The binder covered a surface of the response regulator PleD made of a helix, with nonpolar side chains along its middle and acidic ones toward either end, and a neighboring loop that led into another helix. The binder was a 63-residue miniprotein that laid two helices and their connecting loop against this patch.

Target sequence: MTTKRILIIDDDDGVRDIIQISLEVAAGWEVITACCGTEGLQLAQSEQPDAILLDVMMPDMDGATTFKRLQANPATQQIPTILLTAKAKMSEKQQFIALGVTGVITKPFEAMDLVDQIRTLLRWTN

Starting binder: MRRSSSYRYDFNKRLLWNLIVLFEFFQKYWRKGRKSKKLYKKLVDLIEKNIKKLEELEEEEKQ

All structures and binding effects described here were computed, and none was measured. Each variant was built on the reference, meaning the best design up to that point, and compared with it. Mutations were always in the binder, and residues of PleD are marked as the target's.

## Variant 1: D10N/N18Q

In the first helix, D10 had no steady target contact, while N18 lay against target I18 and A111 and hydrogen-bonded to the latter's backbone. The modeled complex suggested that D10N/N18Q left binding about the same, and the reference stayed. N10 remained unengaged. The longer Q18 kept the old contacts and added a hydrogen bond to target E110, with no evident net benefit.

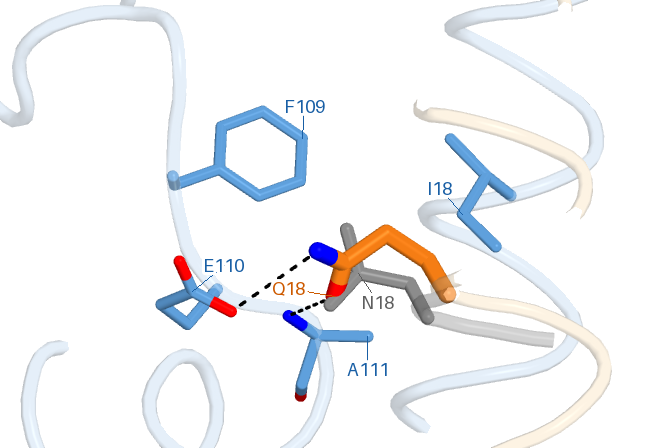
N18Q beside target I18, E110 and A111, with the old side chain gray, the new one orange and target residues blue. Each close-up shows one of several predicted models, with close polar atoms joined by dashes; the text counts only contacts that most of the models share.

## Variant 2: L22F/K49N

L22, in the first helix, nestled among target I21, S22, V25 and A111. K49, in the second, formed a salt bridge with target D17. The L22F/K49N variant was predicted to be a far weaker binder and was dropped. No reliable binding arrangement emerged. Phenylalanine may have been too bulky, but asparagine also removed a complementary charge, so the blame could not be assigned.

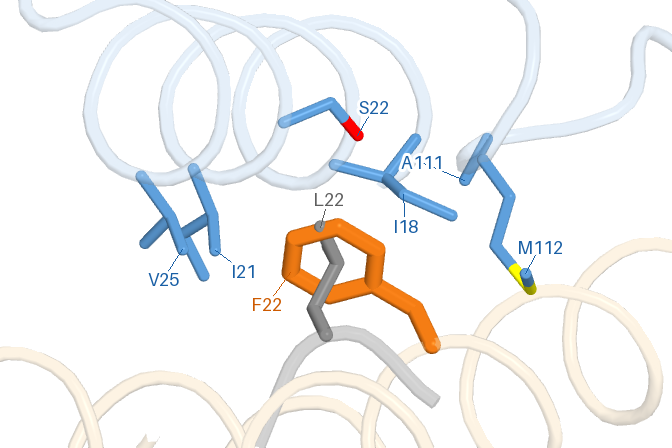
L22F among target I21, S22, V25 and A111.

## Variant 3: L22K/F26Y

L22K/F26Y replaced the same leucine along with F26, which only grazed target V25. It left the binder much weaker in the prediction and was discarded. The model could not place the binder with confidence. Burying lysine's charge among nonpolar groups was a plausible cause, though F26Y may have contributed.

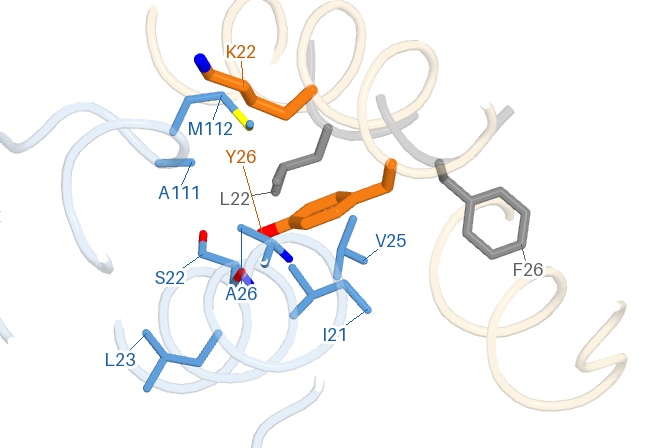
L22K/F26Y laid onto the reference pose, near target I21, S22, V25 and A26.

## Variant 4: N50Y

N50, in the second helix, had no lasting contact with the target. With N50Y, predicted binding improved, and this became the reference. Tyrosine hydrogen-bonded to target D17, probably because its longer side chain spanned a gap that asparagine could not. Elsewhere, binder R14 settled against target P108 and binder L15 against target G14.

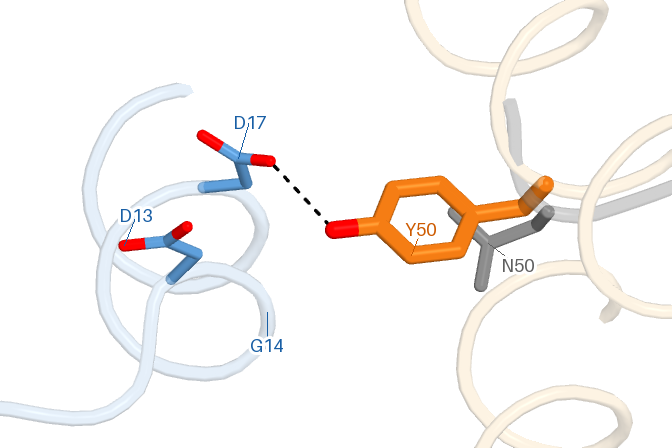
N50Y near target D13, G14 and D17.

## Variant 5: L22R/K42V

L22R changed the leucine lying among target I21, S22, V25 and A111. K42V changed a second-helix lysine that rested on target I21 and paired with target E24. Modeling suggested that the pair greatly loosened binding, so neither was kept. The binder's placement became uncertain. A charge in a nonpolar site and the loss of a salt bridge could each have been costly.

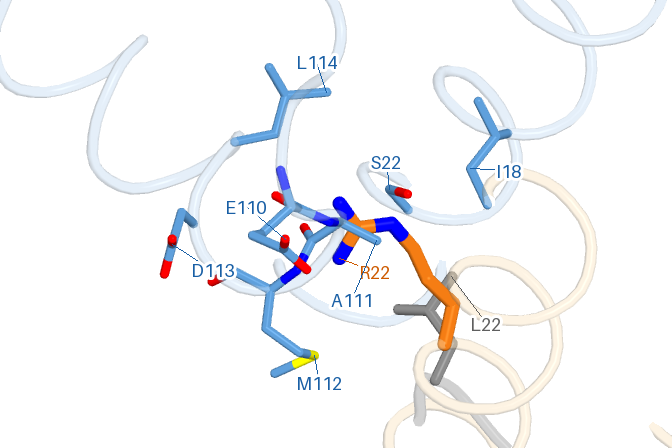
L22R laid onto the reference pose, near target I18, S22, A111 and M112.

## Variant 6: L22E

L22E altered only the leucine between the target helix and target A111. This variant was predicted to bind far more weakly and was set aside. Again there was no convincing bound arrangement, but here a single mutation was responsible. Taken with the phenylalanine, lysine and arginine variants, it suggested that the site needed a nonpolar side chain of about leucine's size.

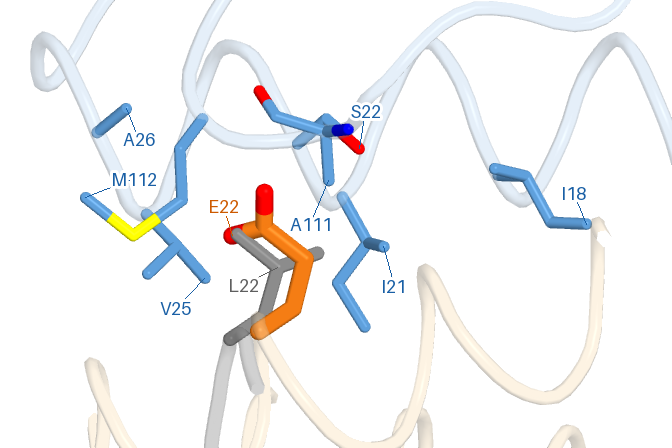
L22E among target I21, S22, V25 and A111.

## Variant 7: F25M

Binder F25, late in the first helix, covered target V25, A26 and M112. F25M left a much weaker binder in the model and was rejected. Methionine still reached target A26 and M112, but lost target V25, which binder F26 now touched. Binder W30 lost its hydrogen bond to the target backbone, and binder R14 left target P108. A flexible chain apparently could not replace the broad, rigid ring.

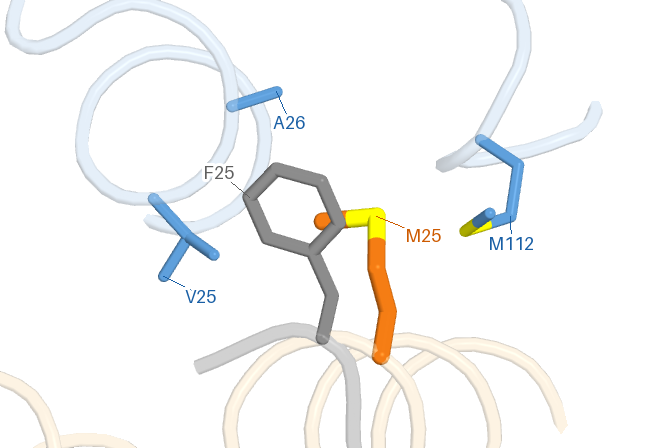
F25M beside target V25, A26 and M112.

## Variant 8: K49H/Y50F

K49 and Y50 both engaged target D17, by a salt bridge and a hydrogen bond respectively. With K49H/Y50F, computed binding worsened, and the reference stood. H49 found no steady partner, F50 lay against target G14 and I18 instead, and binder N18 lost touch with target I18. Nonpolar contact seemingly did not compensate for abandoning the aspartate.

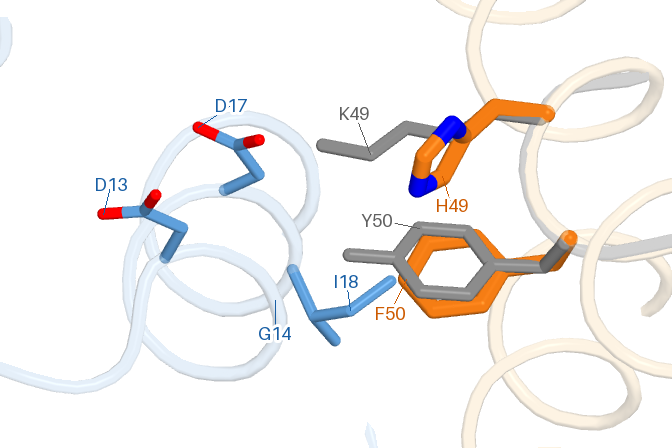
K49H/Y50F near target D13, G14, D17 and I18.

## Variant 9: N18T/W30M

N18 touched target I18 and bonded to the backbone of target A111. W30, in the binder's loop, lay on target V25 and bonded to its backbone. The modeled complex indicated that N18T/W30M loosened binding severely, and it went no further. T18 retained only target I18, and M30 kept its nonpolar contact, but both backbone bonds vanished. Binder L22 and F25 also lost some packing. Threonine was probably too short, and methionine's side chain had no hydrogen-bond donor.

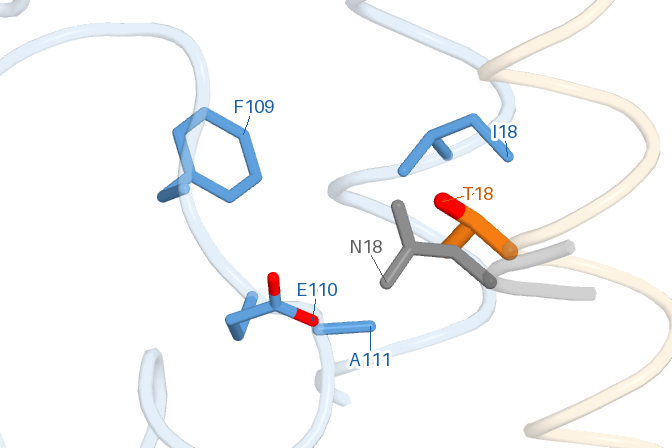
N18T beside target I18, E110 and A111.

## Variant 10: F25I/K35P

F25 spanned target V25, A26 and M112, whereas K35, in the second helix, just brushed target G28. The F25I/K35P variant was expected to be far weaker and was not retained. I25 scarcely reached target M112, and P35 made no steady contact. Binder W30 and L43 came away from target V25, although binder N18 gained a bond to the backbone of target F109. Losing the ring fitted the F25M result, but proline may also have disturbed the helix.

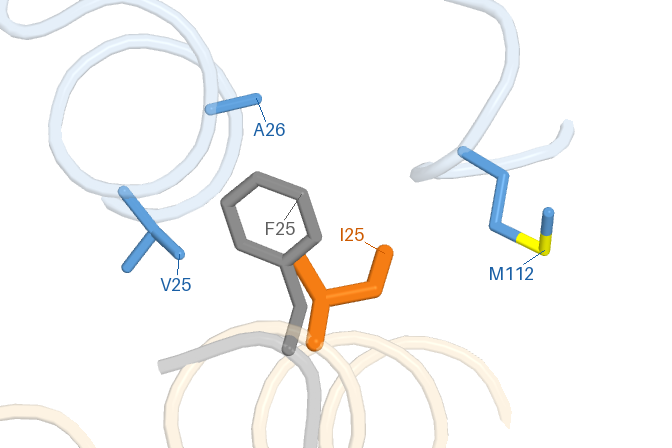
F25I beside target V25, A26 and M112.

## Variant 11: L19Q/L39N

L19, in the first helix, rested on target I18, and L39, in the second, on target E24. L19Q/L39N left the binder far weaker by prediction, so both leucines stayed. No dependable model of the complex resulted. Polar amides may have weakened the interface, the packing between the binder's helices, or both.

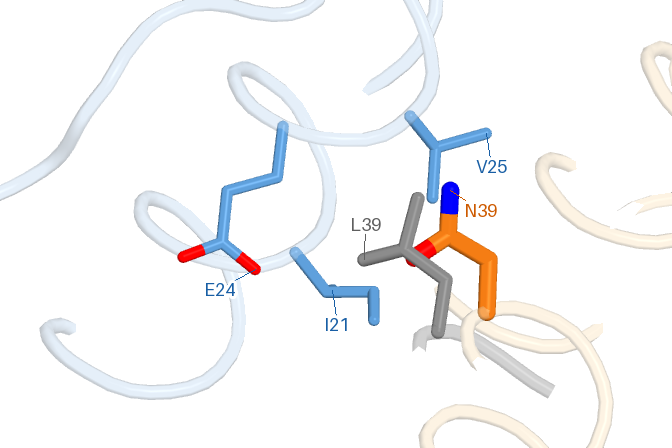
L39N near target I21, E24 and V25.

## Variant 12: F11Y/L15W

Early in the first helix, F11 touched target V15, and L15 touched target G14 and I18. With F11Y/L15W, predicted binding declined, and the reference was unchanged. The binder shifted, putting Y11 on target P108 and W15 against target V15, I18 and K107 through F109. Despite new polar contacts, binder L22 lost target I21 and V25. The bulky tryptophan may have levered the binder away from its central packing.

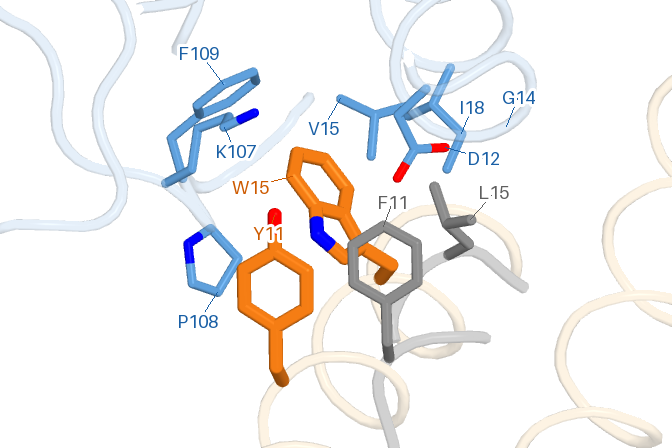
F11Y/L15W near target D12, V15, I18, P108 and F109.

## Variant 13: L15I/Y50F

L15 lay on target G14 and I18, while Y50 hydrogen-bonded to target D17. The model suggested that L15I/Y50F loosened binding, and it was dropped. Both new side chains touched only target G14. As in variant 8, removing the tyrosine hydroxyl accompanied a decline, but Y50F was never tested alone, and losing target I18 could also have mattered.

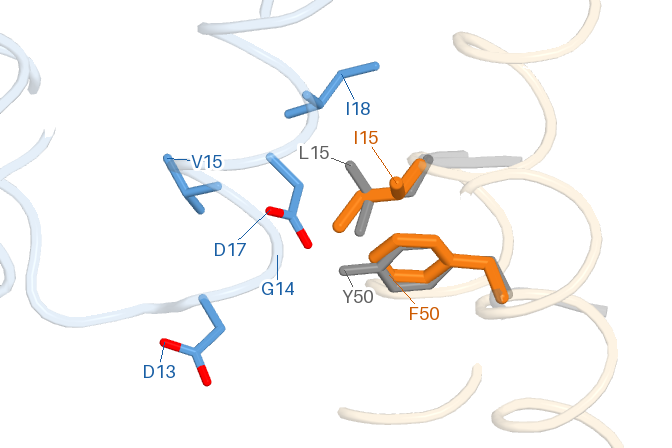
L15I/Y50F near target G14, D17 and I18.

## Variant 14: F11Y/N18Q

F11 contacted target V15, and N18 contacted target I18 and A111. The F11Y/N18Q variant was predicted to be the stronger binder and became the reference. Y11 hydrogen-bonded to target D12. Q18 kept its bond to the backbone of target A111 and added one to target E110. Binder R14 gained a salt bridge with target E110 and a bond to the backbone of target F109. This polar network plausibly explained the gain. Each mutation had appeared earlier with another partner and no improvement, so neither earned sole credit.

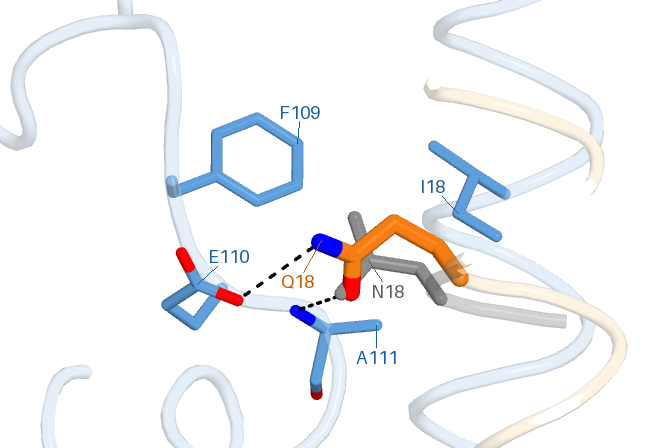
N18Q beside target I18, F109, E110 and A111.

## Variant 15: F25Y/L39I

F25 covered target V25, A26 and M112, and L39 lay against target E24 and V25. F25Y/L39I left an about equally good binder in the prediction, and the reference was retained. Y25 kept target V25 and M112, I39 kept target E24, and binder K35 gained a bond to the backbone of target G28. Unlike methionine and isoleucine, tyrosine preserved an aromatic ring at position 25, which probably explained the tolerance.

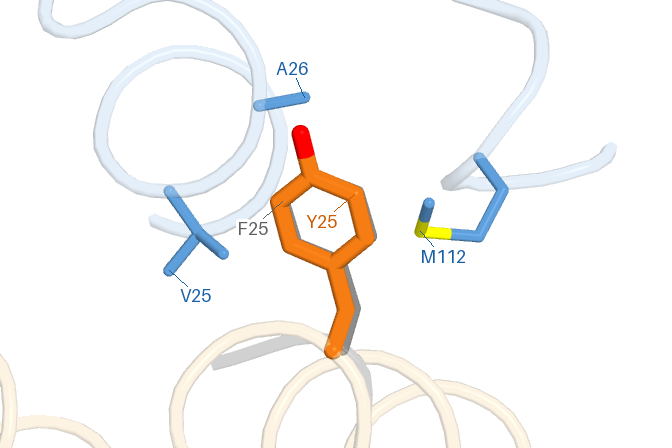
F25Y beside target V25, A26 and M112.

## Variant 16: L39M/K53R

In the second helix, L39 touched target E24 and V25, while K53 had no steady target partner. With L39M/K53R, modeled binding improved, and both mutations were carried forward. M39 extended its packing to target I21. R53 formed a salt bridge with target D13, as did binder K49, and binder Y11 packed against target D12. Longer reach may have helped at either position, but the two effects were not separated.

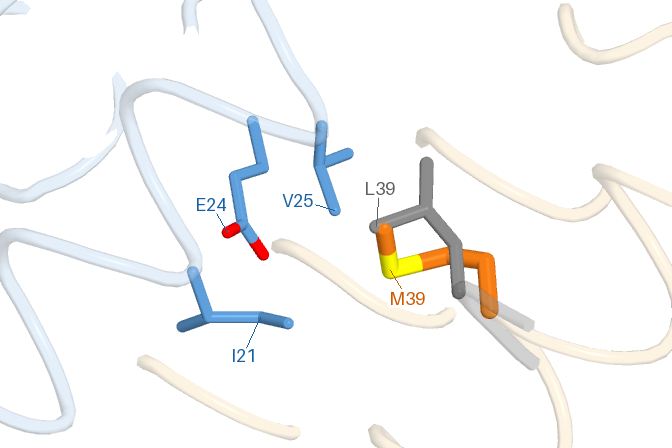
L39M near target I21, E24 and V25.

## Variant 17: W30Y

W30 rested on target V25 and donated a hydrogen bond to its backbone. The modeled complex suggested that W30Y weakened binding, so tryptophan stayed. Y30 preserved both interactions, and its own contacts did not explain the decline. However, binder L22, F25 and L43 lost target I21, A26 and V25 respectively, hinting that the larger ring had supported the surrounding packing.

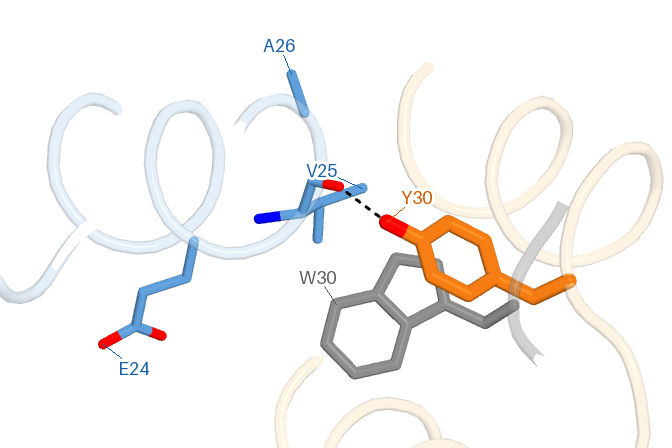
W30Y near target E24, V25 and A26.

## What the predictions favored

The best design was variant 16, carrying F11Y/N18Q/L39M/N50Y/K53R. It was predicted to bind far better than the starting design, with a confidently modeled interface.

Final binder: MRRSSSYRYDYNKRLLWQLIVLFEFFQKYWRKGRKSKKMYKKLVDLIEKYIKRLEELEEEEKQ

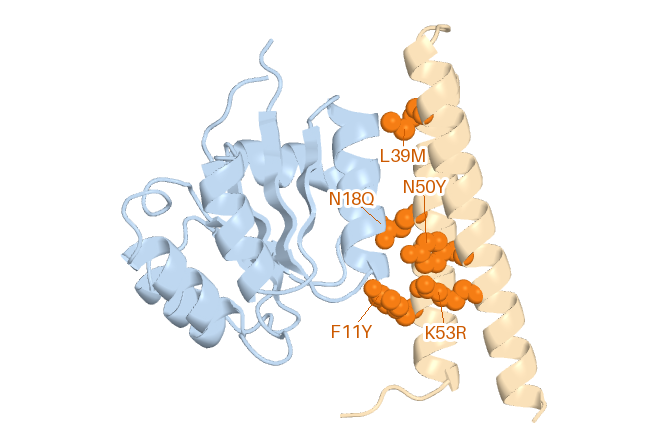
The final complex, with the target pale blue, the binder pale orange and side chains that differ from the start as orange spheres.

The predictions favored a nonpolar center over target I18, I21, V25, A111 and M112. On the binder, this meant leucine at 22, an aromatic ring at 25 and tryptophan at 30, supported by leucines at 15 and 19 and a nonpolar side chain such as methionine at 39.

Around that center, they favored long hydrogen-bond donors and positive charges facing the target's acids and exposed backbone. Binder Y11 met target D12, while binder R14 and Q18 engaged the target's F109 to A111 stretch. Binder K42 paired with target E24, and binder K49, Y50 and R53 gathered around target D13 and D17. Of the adopted mutations, only N50Y was shown to help on its own.

The predictions argued against charge at binder position 22, losing the ring at 25 and shrinking the one at 30. Less certainly, because these changes came in pairs, they disfavored extra bulk at 15 or 22, polar replacements at 19 and 39, and removing the groups that bonded to the target's acids or backbone.